Target, a pectinesterase inhibitor domain-containing protein from Oleeae: MDYTRWLLIFSTWLIIFSFVQPSSSYNPTQELIDAICHKTPDYGFCNDVFNQNLHHLRINTIGLTQIALNQLQKNSTNTRIFIQKKDAAEKNKEIRHLYEICNADYGAVLKVLEKAMKEFASGNYKVMLTYISKSERPVNDCQNIFGGNIEIGLKERSRQVKILVSMEFTAGSLTGL
Binder, the 73-residue starting minibinder: MKKLSDKELKEALNILEDFLEVEKKENGEDYDPEKDEYFAEDLLSGLKNKFGQDNGDFSLEVIKEFIKFFVKQ

Backbone model:
């Protein structure tokens, strides 16, 4: 029987099989993460935050919204603590006044995030999204009052908080059907 | 500058309605979004997060005209 034909069929099969990548694309959670993170200003940060905080093998958009909300609240709290340390250490009275404004700004962020967390827990995702948007203005105020003289740690923290706002809004938009 | 599709425009109007409903609940039914500087800024943040950070699509001035158009309906 035709051994040479069998080898040609088998070789063709191996070539076709070699171009089919083993699929990690059958991970529905990672597909949701990718869909959210590609809309954010920093895919790498977004992807890392979600993957570092997965508690289940399968998580839906509600779960990803909860992760982003918790991380946004945590990061904003830590940023306020950082600002308070900068305020306490600053000897220039004018610069210290700017840190005091930033501290008040992050107080406003956390107050609005508390409202967003309450609405999320009640399933009011559209209302939650309005409060998430309202959190960004005081973040921008804190960043902008320093002009080009913003301290590098605060600048990076401000950037990350805004990525988390984008993550939460994007995830919540998929949830708020 | 990209123009929003009809579907995207409907989504933007729905977002505006949601934001306005929250403001009316907090500040009363007589709340005027054209008199609140922060409403336009908050809406701009929401629309940028919804449709991406394309600088050509959204400015505060465009958002203020969008609010004016909505109020006149």
């Amino acid at each position: 029987m035709d051994y040479t034909r069998w080898l040609l069929i088998f070789s063709t099969w191996l070539i076709i099989f070699s171009f089919v990548q083993p699929s990690s694309s059958y991970n529905p959670t990672q597909e949701l993460i990718d869909a959210i993170c590609h809309k954010t200003p920093d895919y790498g940060f977004c992807n890392d935050v979600f993957n570092q905080n997965l508690h289940h093998l399968r998580i839906n958009t509600i779960g990803l919204t909860q992760i982003a909300l918790n991380q946004l609240q945590k990061n904003s709290t830590n940023t306020r603590i950082f600002i308070q340390k900068k305020d306490a250490a600053e000897k220039n009275k004018e610069i210290r006044h700017l840190y005091e404004i930033c501290n008040a700004d992050y107080g406003a962020v956390l107050k609005v995030l508390e409202k967003a967390m309450k609405e999320f827990a009640s399933g009011n995702y559209k209302v939650m999204l309005t409060y998430i948007s309202k959190s960004e203005r005081p973040v921008n105020d804190c960043q902008n009052i320093f002009g080009g003289n913003i301290e590098i740690g605060l600048k990076e923290r401000s950037r990350q908080v805004k990525i988390l706002v984008s993550m939460e809004f994007t995830a919540g938009s998929l949830t708020g059907l | 500058m990209k123009k929003l599709s009809d579907k995207e425009l409907k989504e933007a109007l729905n977002i505006l309605e949601d934001f306005l409903e929250v403001e009316k609940k907090e500040n009363g039914e007589d709340y005027d979004p054209e008199k609140d500087e922060y409403f336009a800024e908050d809406l701009l943040s929401g629309l940028k997060n919804k449709f991406g950070q394309d600088n050509g699509d959204f400015s505060l001035e465009v958002i203020k005209e969008f609010i004016k158009f909505f109020v006149k309906q």

The binder lays two helices against a mostly helical face of the target. That face is rich in positive charge (K115, K126, K134, R137, K162), with one acidic residue, E136, among them. Between the charges lie less polar side chains: V127, T130, Y131, V165 and F169. P41 sits on a nearby loop. Binder helix 1 brings D18, F19, V22, E23 and E26 to this surface; helix 2 brings Y38, E41, D42, S45 and N49. The structures here are modelled, and every verdict on binding is a computed prediction with no laboratory measurement behind it.

What happens with D18V/E41Q/Q53R? In the starting binder, D18 lies against the target's K126, E41 against R137, and the loop residue Q53 against P41.

Prediction: this design is more likely to bind, by the model, and becomes the working design. V18 now touches V127 as well as K126, Q41 stays on R137, and R53 has no steady partner. The wider nonpolar contact at V18 may help, but the three mutations arrive together and the gain can't be assigned to one.

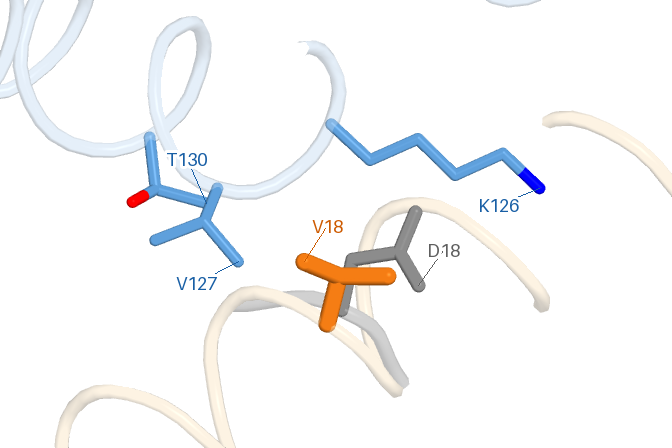
D18V beside the target's K126, V127 and T130, with the old side chain in gray, the new one in orange and the target in blue. Dashes in these pictures mark polar contacts in a single prediction; the text goes by what most predictions agree on, which may be fewer bonds.

Does Y38L/D42E/G46D suit helix 2? Y38 packs against R137, D42 forms salt bridges with K134 and R137, and G46 only grazes S133 and F169.

Prediction: the mutations are strongly disfavored by the calculation, so the working design stands. The model gives no reliable placement for this variant, so its new contacts are unknown. Leucine does lack tyrosine's aromatic ring, but nothing here shows which mutation does the damage.

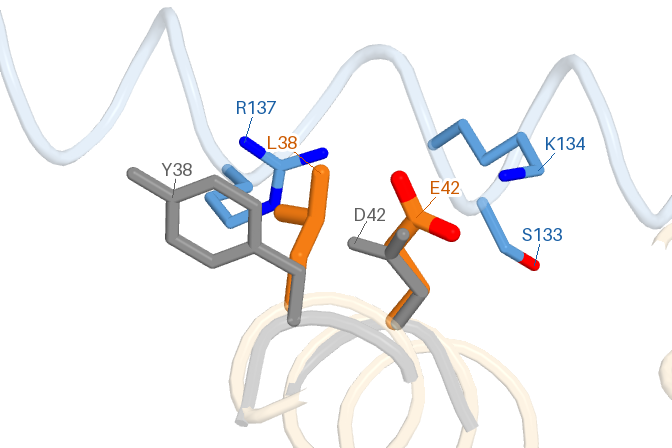
Y38L and D42E laid onto the earlier design's pose, near the target's S133, K134 and R137.

Can the binder take E17D/V22A/L47F? V22 packs on V127, T130 and Y131 of the target, while E17 and L47 have no steady target contact.

Prediction: binding is expected to diminish greatly, and the mutations are dropped. A22 keeps only T130, and E26 loses its packing on Y131, though F19 picks up F169. Alanine's smaller side chain probably explains the thinner contact at position 22; the share owed to the other two mutations is unresolved.

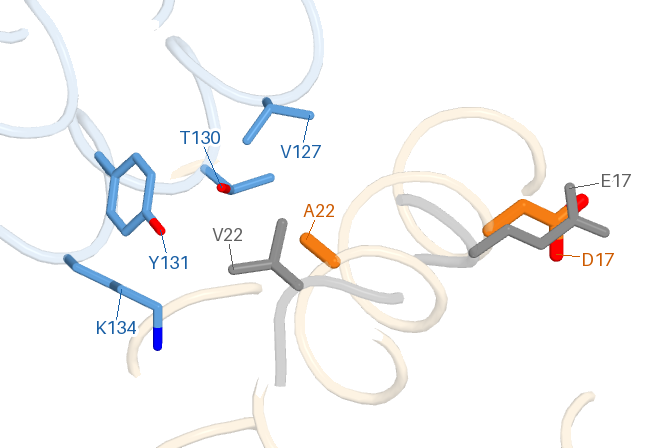
V22A and E17D near the target's V127, T130, Y131 and K134.

How much side chain does position 18 need? V18A trims the valine that rests on K126 and V127.

Prediction: V18A is less likely to bind, by the model, and V18 stays. A18 merely brushes T130, and neighboring V22 also lets go of V127. With a single mutation the comparison is clean: the likely reason is that alanine is too small to cover this patch.

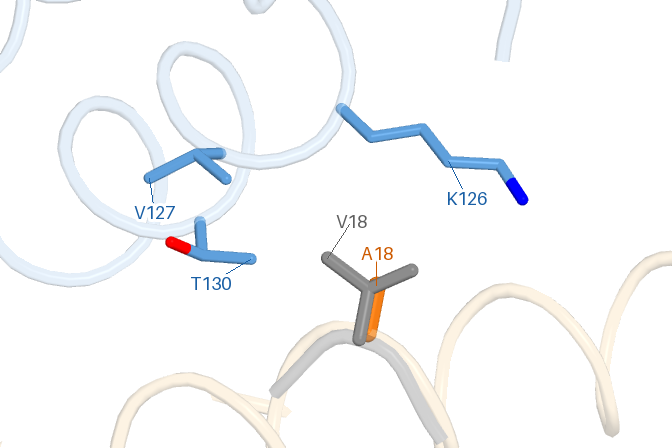
V18A beside the target's K126, V127 and T130.

What does N14D/F19L/D42E do? N14 hydrogen-bonds to K126, F19 packs on T130 and S133, and D42 pairs with K134 and R137.

Prediction: the calculation disfavors this design, and the working design is unchanged. D14 gains a salt bridge with K126, but E42 keeps only the one with K134, and L19 trades S133 for K134. V22 and E26 also lose contacts, with V127 and Y131 respectively. One new charge pair apparently doesn't make up for the rest, though the mutations can't be separated.

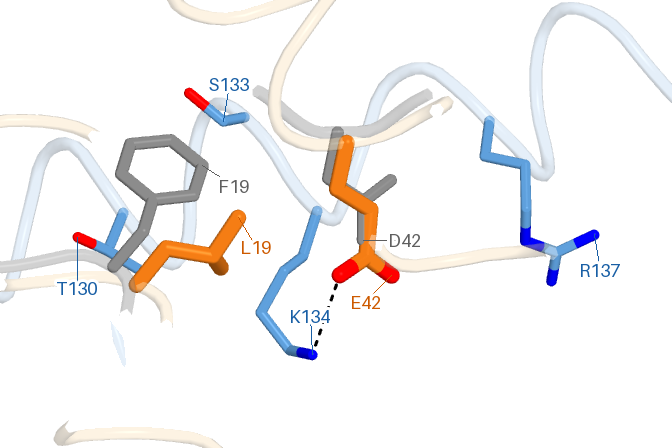
F19L and D42E near the target's T130, S133, K134 and R137.

Is an aromatic side chain useful at position 19? F19T replaces the phenylalanine lying on T130 and S133.

Prediction: F19T is predicted to diminish binding, so F19 remains. T19 still reaches T130 but not S133, and V22 loses V127. Threonine is smaller and more polar than phenylalanine, which plausibly leaves this part of the surface less well covered.

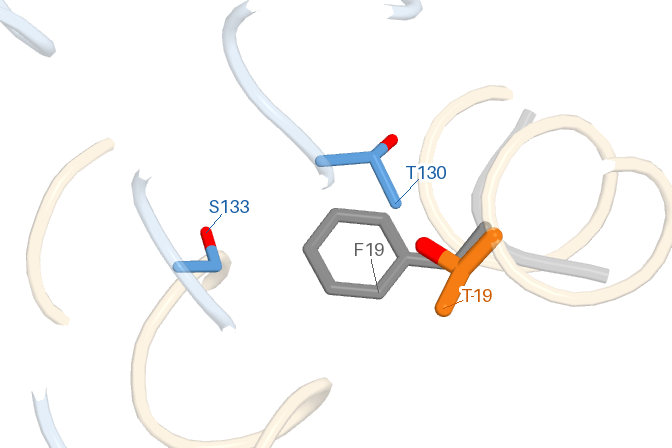
F19T against the target's T130 and S133.

Does K50 need its charge? K50Q changes a helix 2 residue that packs on F169.

Prediction: binding is expected to stay about level, and the working design keeps K50. Q50 still packs on F169, and it adds a hydrogen bond to S173 and a backbone hydrogen bond to K39. The positive charge seems dispensable here, yet the extra hydrogen bonds bring no predicted gain.

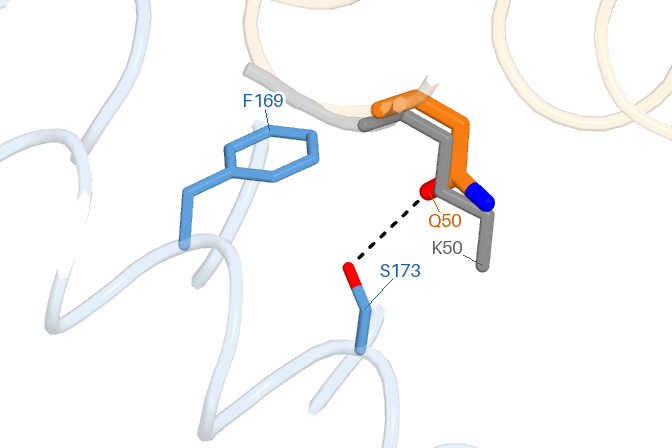
K50Q near the target's F169 and S173.

How does Y38F/D42E/G46N fare? The three positions face R137, the K134/R137 pair, and the S133/F169 area.

Prediction: this design is far less likely to bind, by the model, and isn't carried forward. F38 still packs on R137 and N46 now packs on F169, but E42 loses its salt bridge with R137. Contacts also vanish elsewhere: V22 with V127, E26 with Y131, Q41 with R137. The lost charge pair may contribute, without being proven the cause.

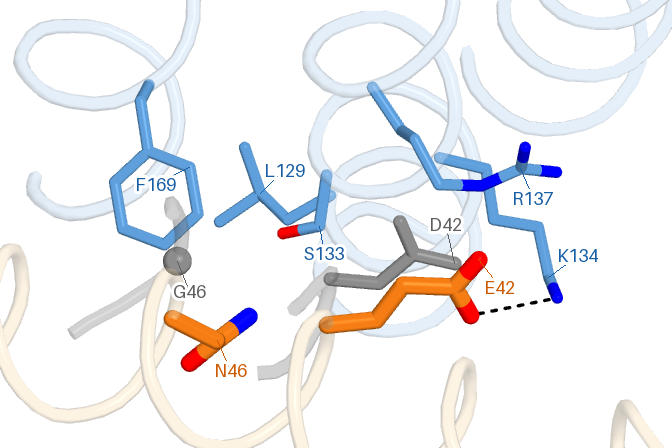
D42E and G46N near the target's L129, S133, K134, R137 and F169.

Can a shorter acid serve at position 23? E23D alters the residue that forms a salt bridge with K134.

Prediction: the calculation sees no clear difference, and E23 stays in the working design. D23 keeps the salt bridge with K134. Preserving the negative charge is probably what lets this mutation pass.

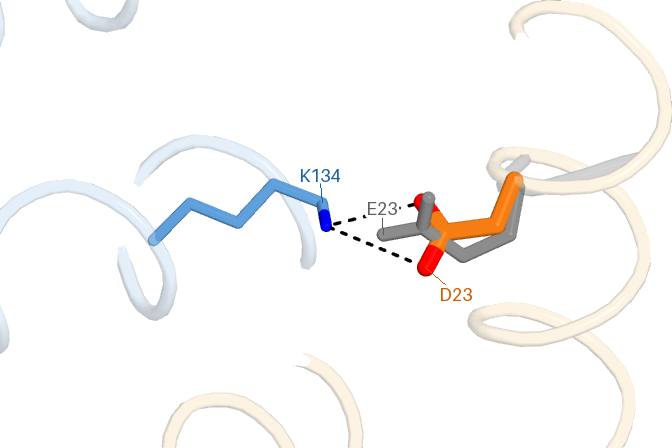
E23D facing the target's K134.

Is the N14 side chain important? N14G removes the group that hydrogen-bonds to K126.

Prediction: N14G is expected to leave binding about the same, and N14 is retained. G14 has no steady target contact, while R53's side chain gains a hydrogen bond to the backbone of T40. The hydrogen bond to K126 therefore appears to add little, unless the new one compensates.

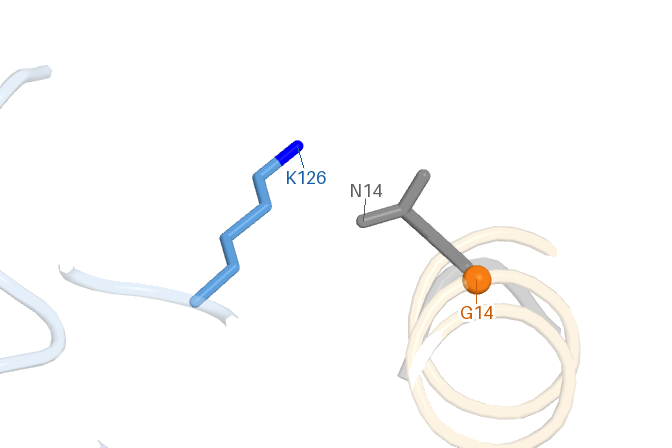
N14G near the target's K126.

Would a long, positive side chain fit at position 45? S45R replaces a serine that hydrogen-bonds to E136 and packs on it.

Prediction: S45R is strongly disfavored by the calculation, and S45 stays. R45 still packs on E136 and bonds to the backbone of S133, but it brings its positive charge close to R137. Q41 loses R137, and N49 loses its hydrogen bond to E136. Repulsion between like charges is a reasonable explanation.

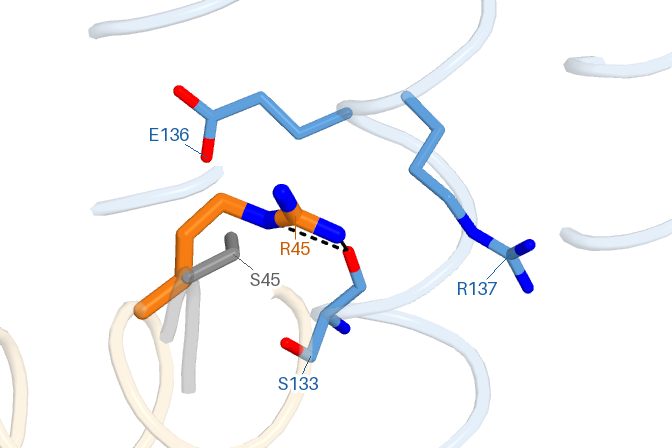
S45R near the target's S133, E136 and R137.

What if three positions become less acidic or more basic, as in E23N/E26K/S45K? E23 pairs with K134; E26 pairs with K115, hydrogen-bonds to Y131 and packs on it; S45 meets E136.

Prediction: a large drop in binding is predicted, and the working design is kept. The model can't place this variant dependably, so its contacts can't be read. Removing two negative charges and adding two positive ones probably suits this lysine-rich surface badly, but no single mutation can be blamed.

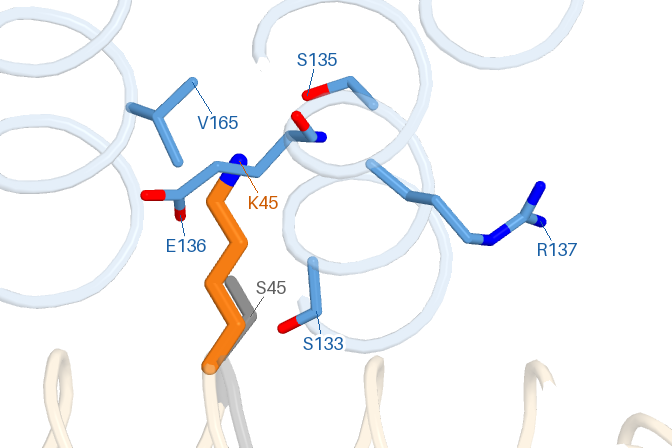
S45K laid onto the earlier design's pose, near the target's S133, S135, E136, R137 and V165.

Does position 18 accept a small polar group? V18S tests serine where valine covers K126 and V127.

Prediction: V18S is less likely to bind, by the model, so valine is kept again. S18 makes only slight contact with K126 and T130, and S45 loses its hydrogen bond to E136. Serine is smaller and more polar than valine, a likely handicap beside V127.

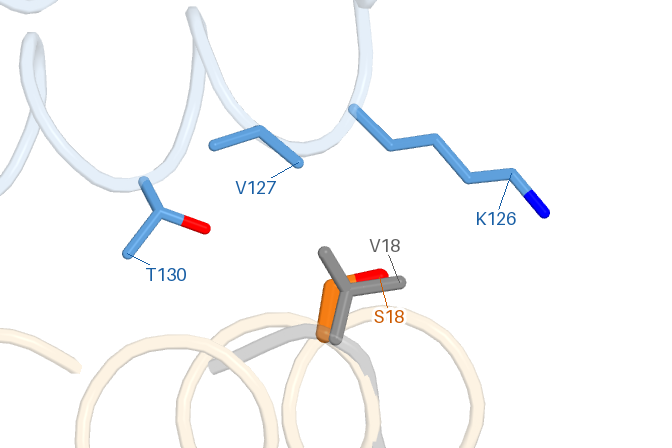
V18S beside the target's K126, V127 and T130.

Can a large aromatic replace the acid at position 42? D42W swaps out the residue bridging to K134 and R137.

Prediction: D42W is predicted to diminish binding severely, and D42 is retained. W42 packs on K134 but can form neither salt bridge. F19 gains F169, N49 gains a backbone hydrogen bond to T170, and E26 switches its salt bridge from K115 to K134; V22 loses Y131 and Q41 loses R137. The missing negative charge is the likeliest reason.

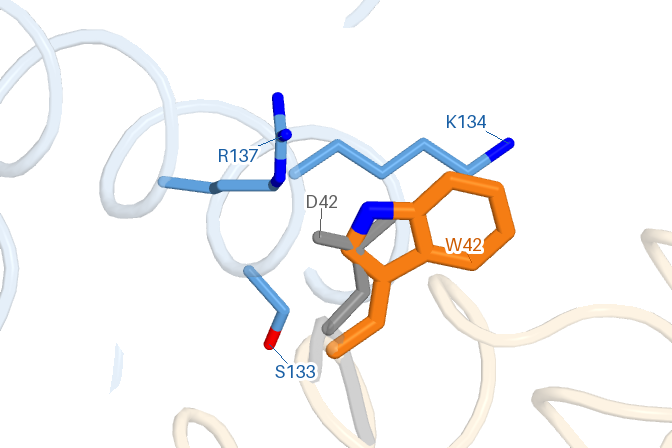
D42W near the target's S133, K134 and R137.

Does Y38 need its hydroxyl? Y38F keeps the ring that packs on R137 and removes only that group.

Prediction: the calculation favors neither version, and the working design keeps Y38. F38 packs on R137 just as Y38 does. The aromatic ring is retained, and the hydroxyl seems to matter little.

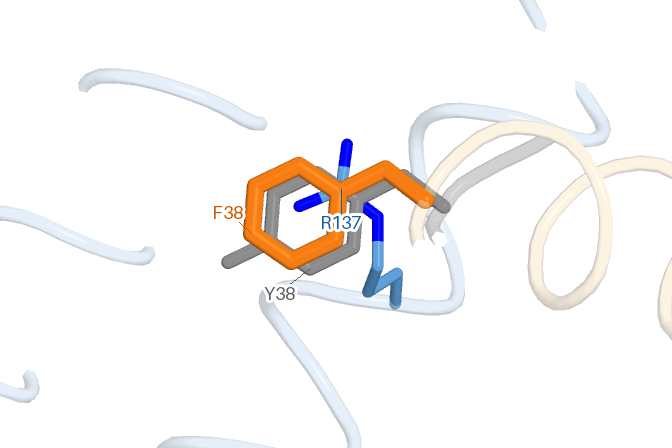
Y38F against the target's R137.

Should position 49 be polar or greasy? N49L replaces an asparagine that hydrogen-bonds to E136 and packs on S166 and F169.

Prediction: N49L is predicted to boost binding, and it joins the working design. L49 gives up the hydrogen bond but packs on S133, E136, V165, S166 and F169. S45 loses its contacts with E136, evidently a bearable cost. The broader nonpolar contact, notably with V165 and F169, is the probable source of the gain.

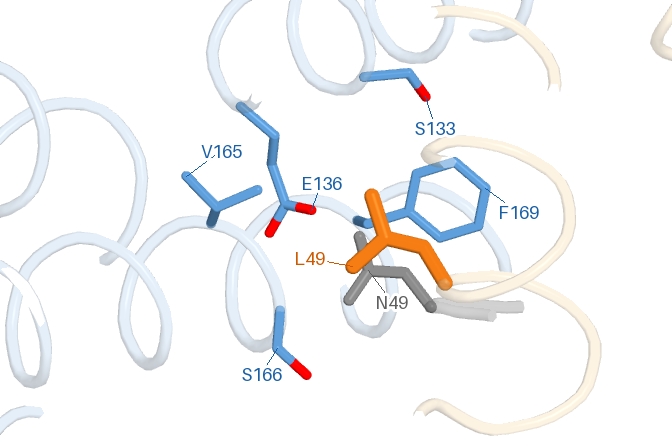
N49L among the target's S133, E136, V165, S166 and F169.

The best design overall carries D18V/E41Q/Q53R/N49L, and the model rates it far more likely to bind than the start. In its predicted complex, R53 also forms a salt bridge with E136.
Final binder: MKKLSDKELKEALNILEVFLEVEKKENGEDYDPEKDEYFAQDLLSGLKLKFGRDNGDFSLEVIKEFIKFFVKQ

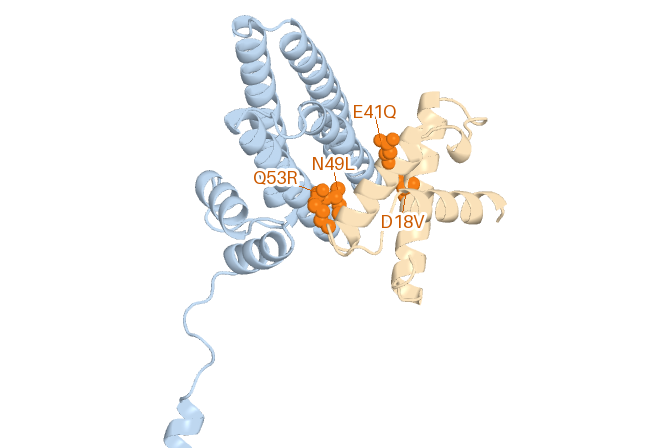
The whole final complex, with the target in pale blue, the binder in pale orange and the changed side chains as orange spheres.

What does this target want from a binder? The predictions favor nonpolar side chains with enough bulk at its less polar patches. Valine at 18 outperforms alanine and serine, and leucine at 49 outperforms asparagine. Phenylalanine at 19 is better than threonine; leucine there was tried only in company. V22 looks worth keeping, though its alanine swap was also part of a group.

Around the lysines and R137, the predictions favor acids. Position 23 tolerates either aspartate or glutamate. D42 should not become tryptophan, and glutamate there appears only in losing combinations, so it remains doubtful. E26 is best kept for its contacts with K115 and Y131, although its own contribution was never isolated. At 38, an aromatic ring is enough, with or without the hydroxyl.

Avoid arginine at 45, close to R137; lysine there is suspect but untested alone. Changes at G46 also carry risk, since both attempts sat in failing groups. Positions 14 and 50 look forgiving: N14G and K50Q change little. The separate merits of Q41 and R53 remain open.